Biochemist: The target is N-acylneuraminate-9-phosphatase from Obtectomera: MWHREDYLLGLITNGPSRAQWQKVDRLGLRKYFDCVLVSGDFPWEKPDQNIFLEACKILNVEPRMCIMVGDKLETDIKGGKEAELGGTVWIPFQKDMESSDLPDFTIDKVTELPEVLPNSPKLKRPAHTSGINC

The starting nanobody, numbered sequentially, is: QVQLVESGGALVQPGGSLRLSCAASGFTSPDYRSRWYRQAPGKEREWVAGMYYSDGYASYEDSVKGRFTISRDDARNTVYLQMNSLKPEDTAVYYCNVISRGSYWGQGTQVTVSS

Here is the predicted structure of the unmutated complex.
């Protein structure tokens, strides 16, 4: 598991507001993420770039300093690319899925994510977030 | 100028109570959530409690459930942590965190539980 103190983490999940919040709360996820966006609360859902940009606004981070991690090419990876996030990491749901050139990185398990992130556990986006103009 | 200032930390005996305060000033955006963290000497900072402002949802680390209560006074822009039935393992520096178009931290307040 990553050292959470070194990164700001957002969860973006598509679904109707009530059902998705019940799932989030049943799984106890609010404490693990700095922000949680349920698409039913917004005019947009993945892959619309605006829901990714909204997470960046809540955390006050530059999109180019963010990494999108997801298992769905057509929503998570496509949306992260269109929002011009700094990177996209695909974790295929099934191991026998065909490869894709769309993501910047492909890994098999979330535990492999540190291998594709910056090596400093303190510096996911700290200095760039606080001092970078748009 | 955004500022968070914690207060209320003290030396107390086991079984005692304290109320920590986190006074916020200079925020120009609506609050999204607030949290309390703590860090004991030689340990990593750990989450203690959190509150979402939109629905008032409060949650707690298992070791403090039933003993600690997070709350907010909107008129004073202040977040509280009521700590009851304090134990020596609650000894730490307690930090306030607020998400409001950005993540902001206070300087911390020392809580020491010792007989």
């Amino acid at each position: 598991m990553w050292h959470r103190e070194d990164y700001l983490l957002g969860l973006i999940t598509n679904g109707p507001s009530r059902a998705q919040w019940q799932k989030v709360d049943r799984l106890g996820l609010r404490k693990y993420f700095d922000c949680v966006l349920v698409s039913g609360d917004f005019p947009w859902e993945k892959p619309d770039q605006n829901i990714f940009l909204e997470a960046c606004k809540i955390l006050n981070v530059e999109p180019r300093m963010c990494i999108m991690v997801g298992d769905k090419l057509e929503t998570d990876i496509k949306g992260g690319k269109e929002a011009e996030l700094g990177g996209t990491v695909w974790i295929p749901f099934q191991k026998d899925m065909e490869s894709s050139d769309l993501p910047d990185f492909t890994i098999d398990k979330v535990t492999e994510l540190p291998e594709v992130l910056p090596n400093s556990p303190k510096l996911k986006r700290p200095a760039h977030t606080s001092g970078i103009n748009c | 100028q955004v500022q968070l200032v914690e207060s209320g930390g003290a030396l107390v005996q086991p079984g005692g109570s304290l109320r920590l305060s986190c006074a916020a000033s200079g925020f120009t955006s609506p609050d999204y959530r607030s949290r309390w963290y703590r860090q004991a000497p030689g340990k990593e900072r750990e989450w203690v409690a959190g509150m979402y402002y939109s629905d008032g949802y409060a949650s707690y680390e298992d070791s403090v459930k039933g003993r600690f209560t997070i709350s907010r006074d909107d008129a004073r822009n202040t977040v509280y942590l009521q700590m009851n039935s304090l134990k020596p393992e609650d000894t730490a520096v307690y930090y306030c965190n607020v998400i409001s178009r950005g993540s902001y931290w206070g300087q911390g307040t020392q809580v020491t539980v010792s007989s």

Structural biologist: All structures and binding outcomes here are computed, not measured.

Biochemist: The binder's Tyr53, in CDR2, has no steady target contact. Does Tyr53Ser reduce predicted affinity?

Structural biologist: Yes, sharply, and no reliable pose emerges. The contacts don't explain it; perhaps the ring supports its loop in this sequence.

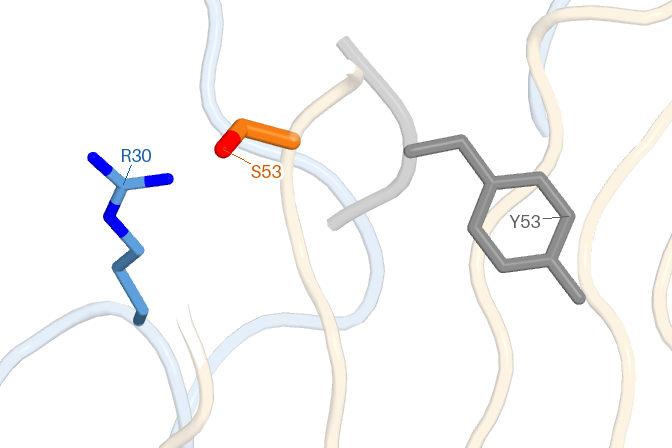
Tyr53Ser overlaid on the earlier pose near target Arg30, with the old side chain gray, the new orange and target residues blue. Here and below, any dashes link polar atoms that lie close in one sampled model; a bond that most other predictions lack is treated as absent in the text.

Biochemist: Next is Tyr32Phe + Tyr52Phe + Tyr57Asn. Tyr32, in CDR1, lies against target Cys35 and Ile58 and hydrogen-bonds to the Val36 backbone. In CDR2, Tyr52 and Tyr57 both touch target Arg30, and Tyr57 also meets Asp25. Is this variant predicted to bind less well than the start?

Structural biologist: Yes, it is predicted to bind much less well, with no dependable placement. Losing the three hydroxyls and a ring could cost both hydrogen bonding and packing.

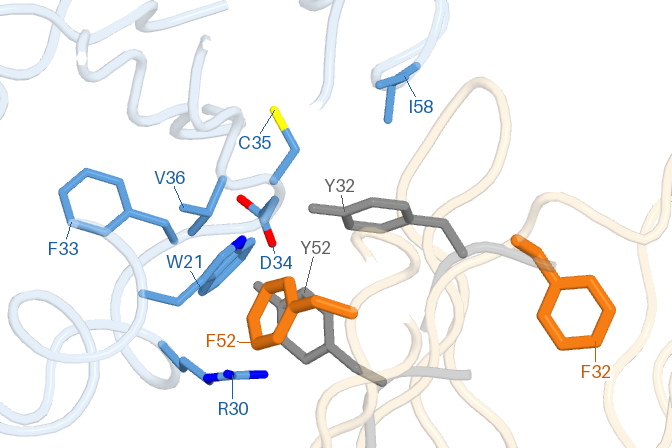
Tyr52Phe and Tyr32Phe, with target residues including Arg30, Cys35, Val36 and Ile58.

Biochemist: Summarise Tyr32Glu + Arg33Phe + Tyr52Phe. Besides those two tyrosines, it replaces CDR1's Arg33, which hydrogen-bonds to the backbone of target Arg30 and Phe33.

Structural biologist: Greatly reduced predicted binding, and an uncertain pose. Glutamate may suit the nonpolar Cys35 and Ile58 poorly, but the three changes can't be separated.

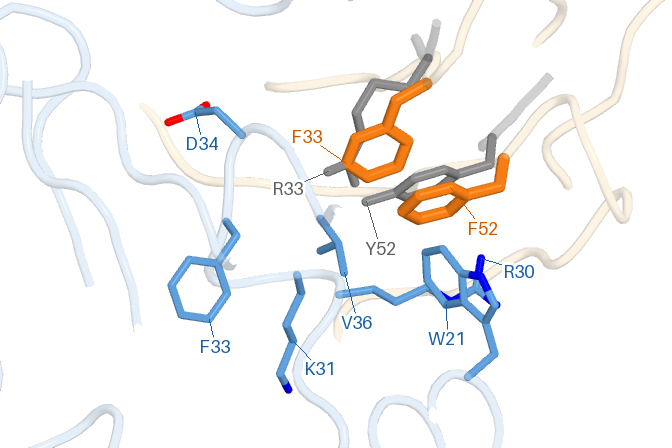
Arg33Phe and Tyr52Phe near target Arg30, Phe33 and Asp34.

Biochemist: In CDR3, Arg101 rests against target Lys57 and shares a backbone hydrogen bond with Ile58. Would you keep Arg101Gly or drop it?

Structural biologist: Keep it; predicted binding improves, making this the incumbent, our best so far. Glycine retains the backbone bond and gives up the Lys57 contact. Removing a positive charge beside that lysine probably helps.

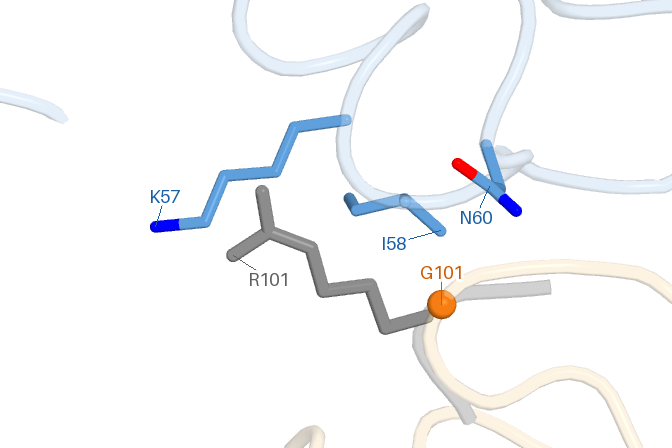
Arg101Gly beside target Lys57, Ile58 and Asn60.

Biochemist: Would Arg33Lys + Tyr57Asp + Ser100Arg be a gain or a loss? Arg33 bonds to the target backbone, Tyr57 covers Asp25 and Arg30, and CDR3's Ser100 grazes Ile58.

Structural biologist: A large predicted loss, without a credible pose. Lysine offers fewer hydrogen-bonding options than arginine, and the new aspartate may repel target Asp25.

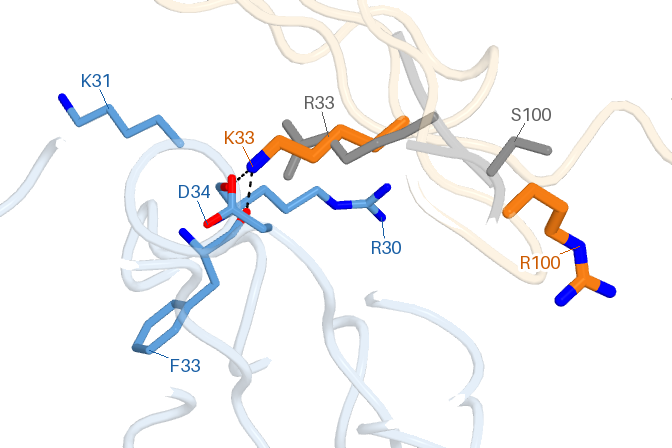
Arg33Lys and Ser100Arg, with target Arg30, Lys31, Phe33 and Asp34.

Biochemist: Arg33Gly + Tyr57Pro + Gly102Ile changes two of those positions again, plus a CDR3 glycine whose backbone bonds to that of target Ile58. Does it lower the computed affinity?

Structural biologist: Yes, steeply in the prediction, which settles on no pose. Two large contacting side chains disappear, and branched isoleucine could distort the CDR3 backbone.

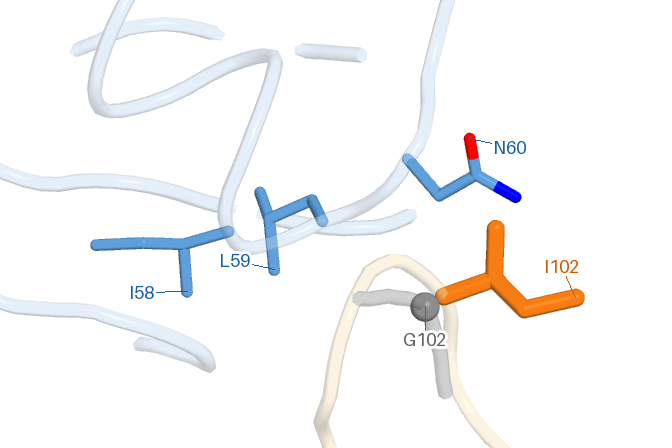
Gly102Ile overlaid on the earlier pose near target Ile58, Leu59 and Asn60.

Biochemist: Take Tyr32Trp + Tyr52Arg + Gly101Tyr. The tyrosines lie against the target's Cys35 region and Arg30 respectively, while Gly101 bonds to Ile58. Is it expected to bind less well than the incumbent?

Structural biologist: Yes, far poorer binding is expected, and the placement is unresolved. Tryptophan may be too bulky there, and the new arginine could repel target Arg30.

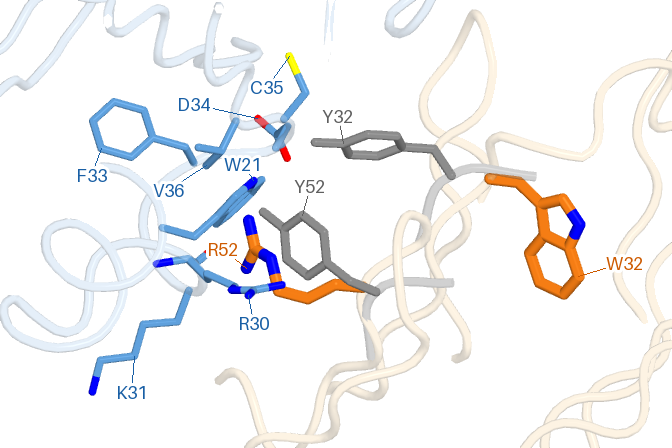
Tyr52Arg and Tyr32Trp overlaid on the earlier pose near target Arg30, Cys35 and Val36.

Biochemist: Sum up Tyr32Phe + Tyr57Phe + Gly102Asp, which alters residues contacting target Val36, Arg30 and Ile58 respectively.

Structural biologist: Much weaker predicted binding, with no trustworthy pose. Both rings survive, so the missing hydroxyls or the replaced glycine are the likely causes.

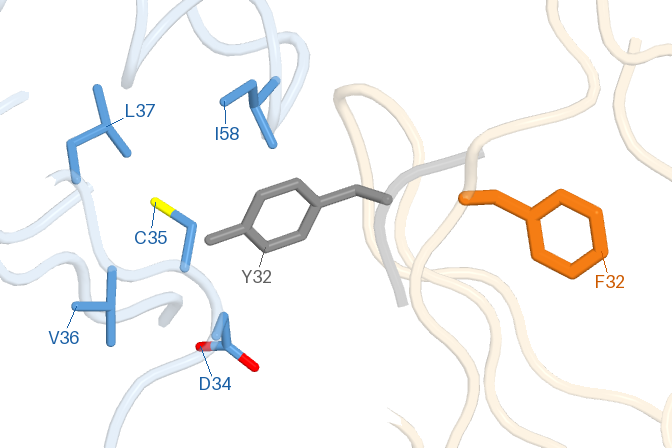
Tyr32Phe overlaid on the earlier pose near target Cys35, Val36 and Ile58.

Biochemist: Keep or drop Arg33Leu + Ser54Arg + Ser103Asn? Arg33 has its bonds to the target backbone, CDR2's Ser54 has no steady partner, and CDR3's Ser103 touches target Leu8.

Structural biologist: Keep it; modelled binding improves, and it becomes the incumbent. Leu33 sits against target Asp34, Arg54 lies on Trp21 and forms a salt bridge with Asp41, and Asn103 still meets Leu8. The binder's Tyr52 also gains a hydrogen bond to the Arg30 backbone.

Arginine suits an aromatic ring beside an acid, though no single change can take the credit. Arg33's hydrogen bonds are evidently dispensable in this combination.

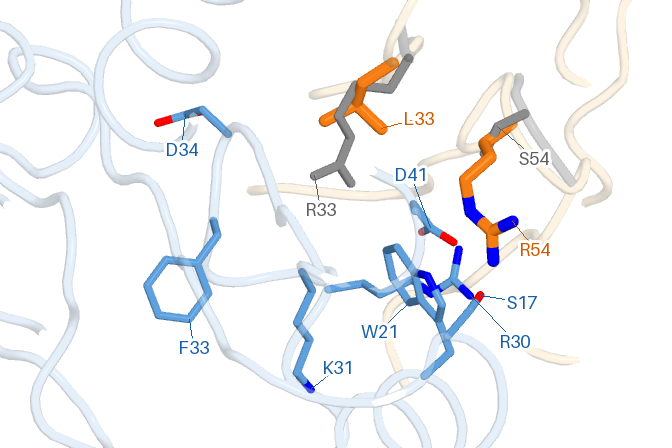
Arg33Leu and Ser54Arg, with target residues including Trp21, Asp34 and Asp41.

Biochemist: CDR3's Ile99 nestles against target Ile58 and Leu59. Is Ile99Thr a gain or a loss?

Structural biologist: A large computed loss. Threonine only brushes those two and Asp34. Being smaller and more polar, it probably leaves this hydrophobic patch poorly covered.

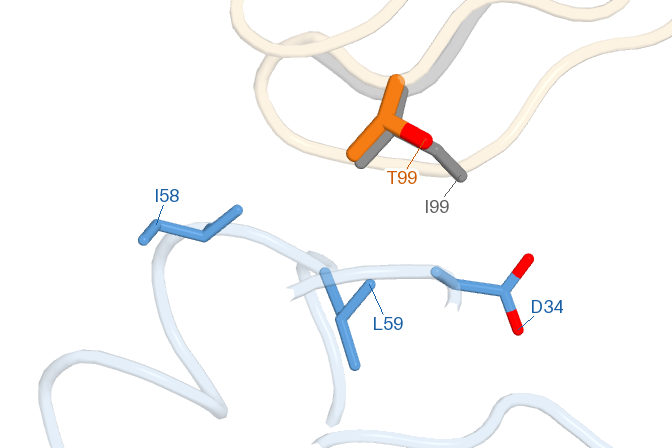
Ile99Thr near target Asp34, Ile58 and Leu59.

Biochemist: Does Gly102Phe alone, at the backbone link to target Ile58, reduce modelled affinity?

Structural biologist: Yes, predicted affinity falls heavily, and no convincing pose remains. This position may lack room for a side chain or need glycine's backbone freedom. Either would fit the isoleucine and aspartate variants too.

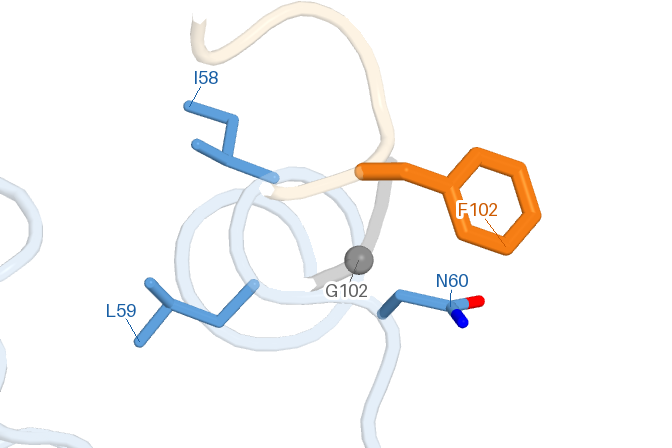
Gly102Phe beside target Ile58, Leu59 and Asn60.

Biochemist: Is Tyr52Ser + Tyr57Phe + Gly102Asp predicted to bind less well than the incumbent? Both tyrosines flank target Arg30, Tyr52 now with a hydrogen bond, and Gly102 holds Ile58.

Structural biologist: Yes, predicted binding is far weaker, with the pose in doubt. Serine probably cannot reach as Tyr52 does, although losing the glycine might suffice.

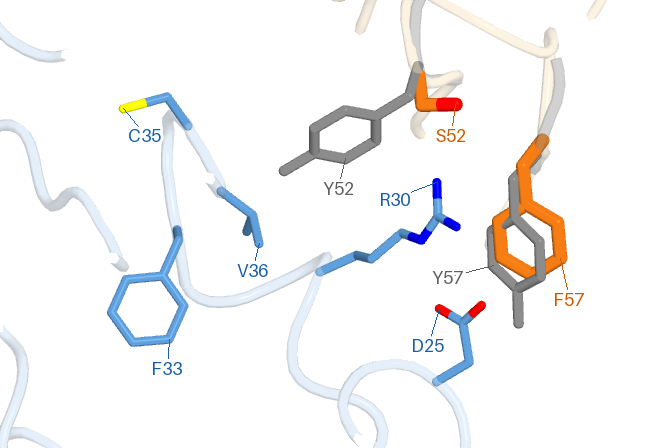
Tyr57Phe and Tyr52Ser overlaid on the earlier pose near target Asp25 and Arg30.

Biochemist: What is the consequence of Gly101Arg + Asn103Ser? It restores two starting residues where the incumbent touches target Ile58 and Leu8.

Structural biologist: Reduced predicted binding. Arg101 keeps the backbone bond but brings its charge back against target Lys57, while Ser103 hardly reaches Leu8. Repulsion fits the earlier result with Arg101Gly, and the looser Leu8 contact may contribute.

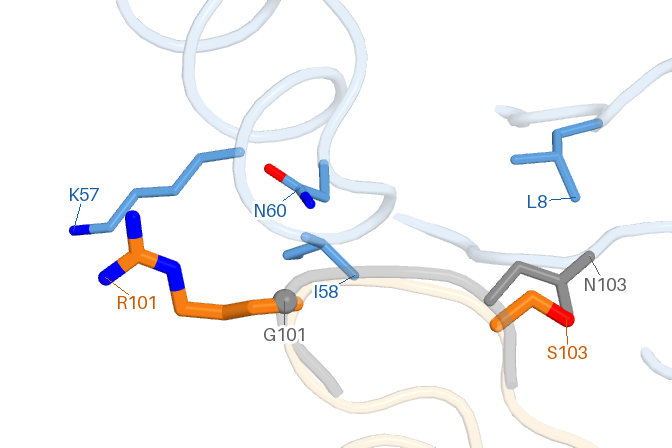
Gly101Arg and Asn103Ser near target Leu8, Lys57 and Ile58.

Biochemist: Neither CDR1's Asp31 nor Tyr53 steadily touches the target. Would you keep Asp31Ile + Tyr53Ser?

Structural biologist: Keep it; predicted binding improves, so this is the new incumbent. Neither new residue makes steady contact either. The binder's Arg35 is no longer close to the like-charged target Arg4, but the contacts offer no clear explanation. Tyr53Ser was very costly in the starting design, so its effect apparently depends on the surrounding sequence.

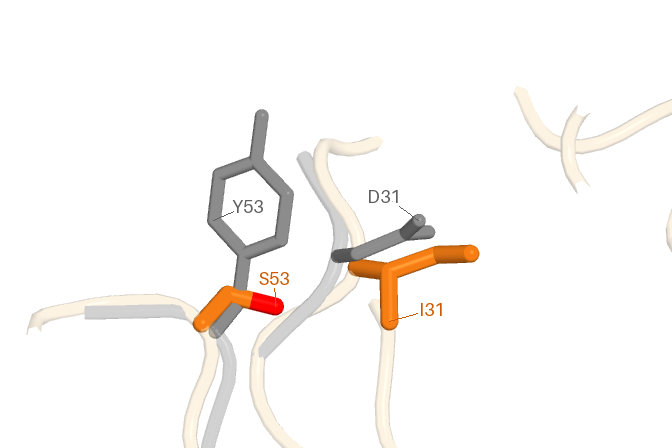
Asp31Ile and Tyr53Ser, with no target residue close enough to be drawn.

Biochemist: Gain or loss for Tyr57Arg + Gly102Val? Tyr57 lies across target Asp25 and Arg30, and Gly102 bonds to Ile58.

Structural biologist: A heavy predicted loss, leaving no reliable pose. Arginine could pair with Asp25 but might repel Arg30, and valine fills a position that seems to need glycine.

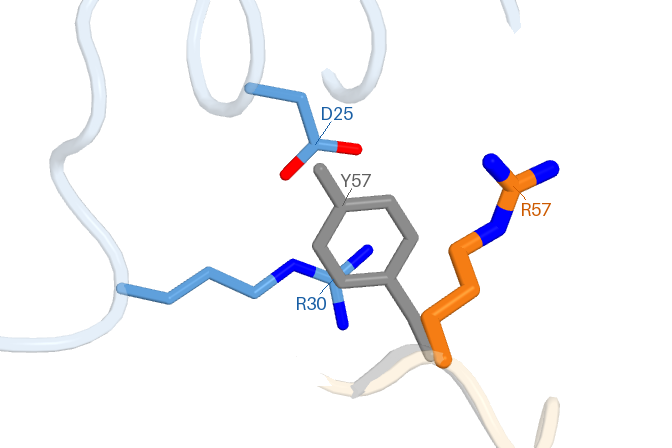
Tyr57Arg overlaid on the earlier pose near target Asp25 and Arg30.

Biochemist: Does Arg35Lys + Tyr52Gln reduce predicted affinity? CDR1's Arg35 forms a salt bridge with target Asp34, and Tyr52 both touches Arg30 and bonds to its backbone.

Structural biologist: Yes, greatly in the prediction, and no pose is well supported. Lysine keeps the charge but perhaps not the bridge's geometry, and glutamine lacks tyrosine's flat ring. Either could be responsible.

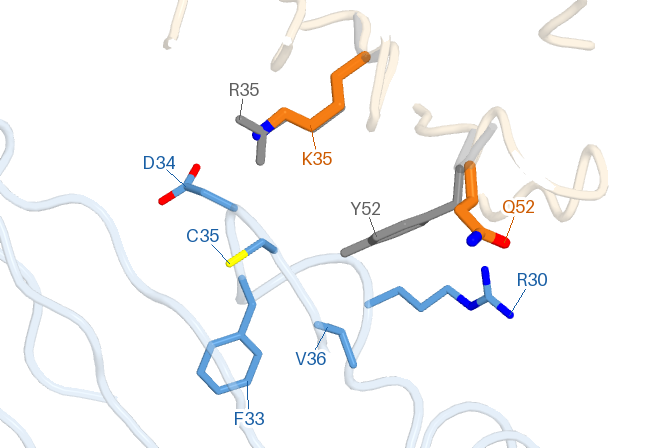
Tyr52Gln and Arg35Lys overlaid on the earlier pose near target Arg30 and Asp34.

Biochemist: Which design is best overall?

Structural biologist: The one carrying Asp31Ile + Arg33Leu + Tyr53Ser + Ser54Arg + Arg101Gly + Ser103Asn. It is predicted to bind far better than the start, with moderate confidence in its interface. Its sequence is: QVQLVESGGALVQPGGSLRLSCAASGFTSPIYLSRWYRQAPGKEREWVAGMYSRDGYASYEDSVKGRFTISRDDARNTVYLQMNSLKPEDTAVYYCNVISGGNYWGQGTQVTVSS

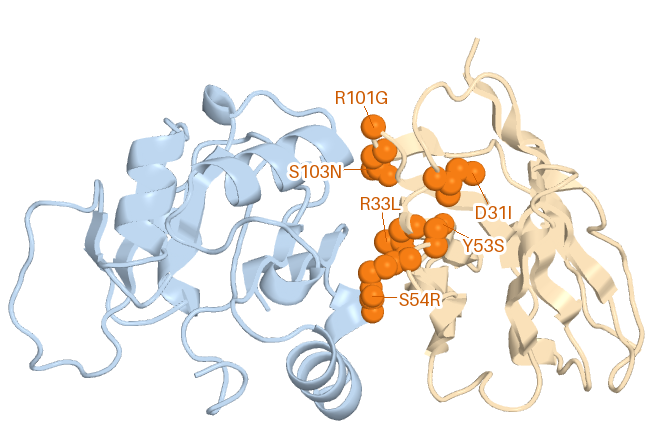
The final complex, with the target pale blue, the binder pale orange and side chains that differ from the start as orange spheres.

Biochemist: What does this target want from a binder?

Structural biologist: Around the target's Ile58 and Leu59, the predictions favor a hydrophobic side chain, Ile99, and backbone hydrogen bonds from Gly101 and Gly102. Single changes support all three choices. Nearby, Asn103 touches target Leu8, and Tyr32 offers a ring to Cys35 and Ile58 and a hydrogen bond to Val36.

Around target Arg30, they favor the rings of Tyr52 and Tyr57, with the binder's Asp55 as a salt-bridge partner and framework Trp47 against neighbouring Lys31. The binder's Arg35 and Arg54 pair with target Asp34 and Asp41, and Leu33 adds packing on Asp34. These assignments are less certain, since those positions changed only in groups or not at all.

The predictions argue against positive charge at binder position 101, a small polar residue at 99 and any side chain at 102. Every variant replacing Tyr32, Tyr52 or Tyr57 also fares much worse, so those are best retained.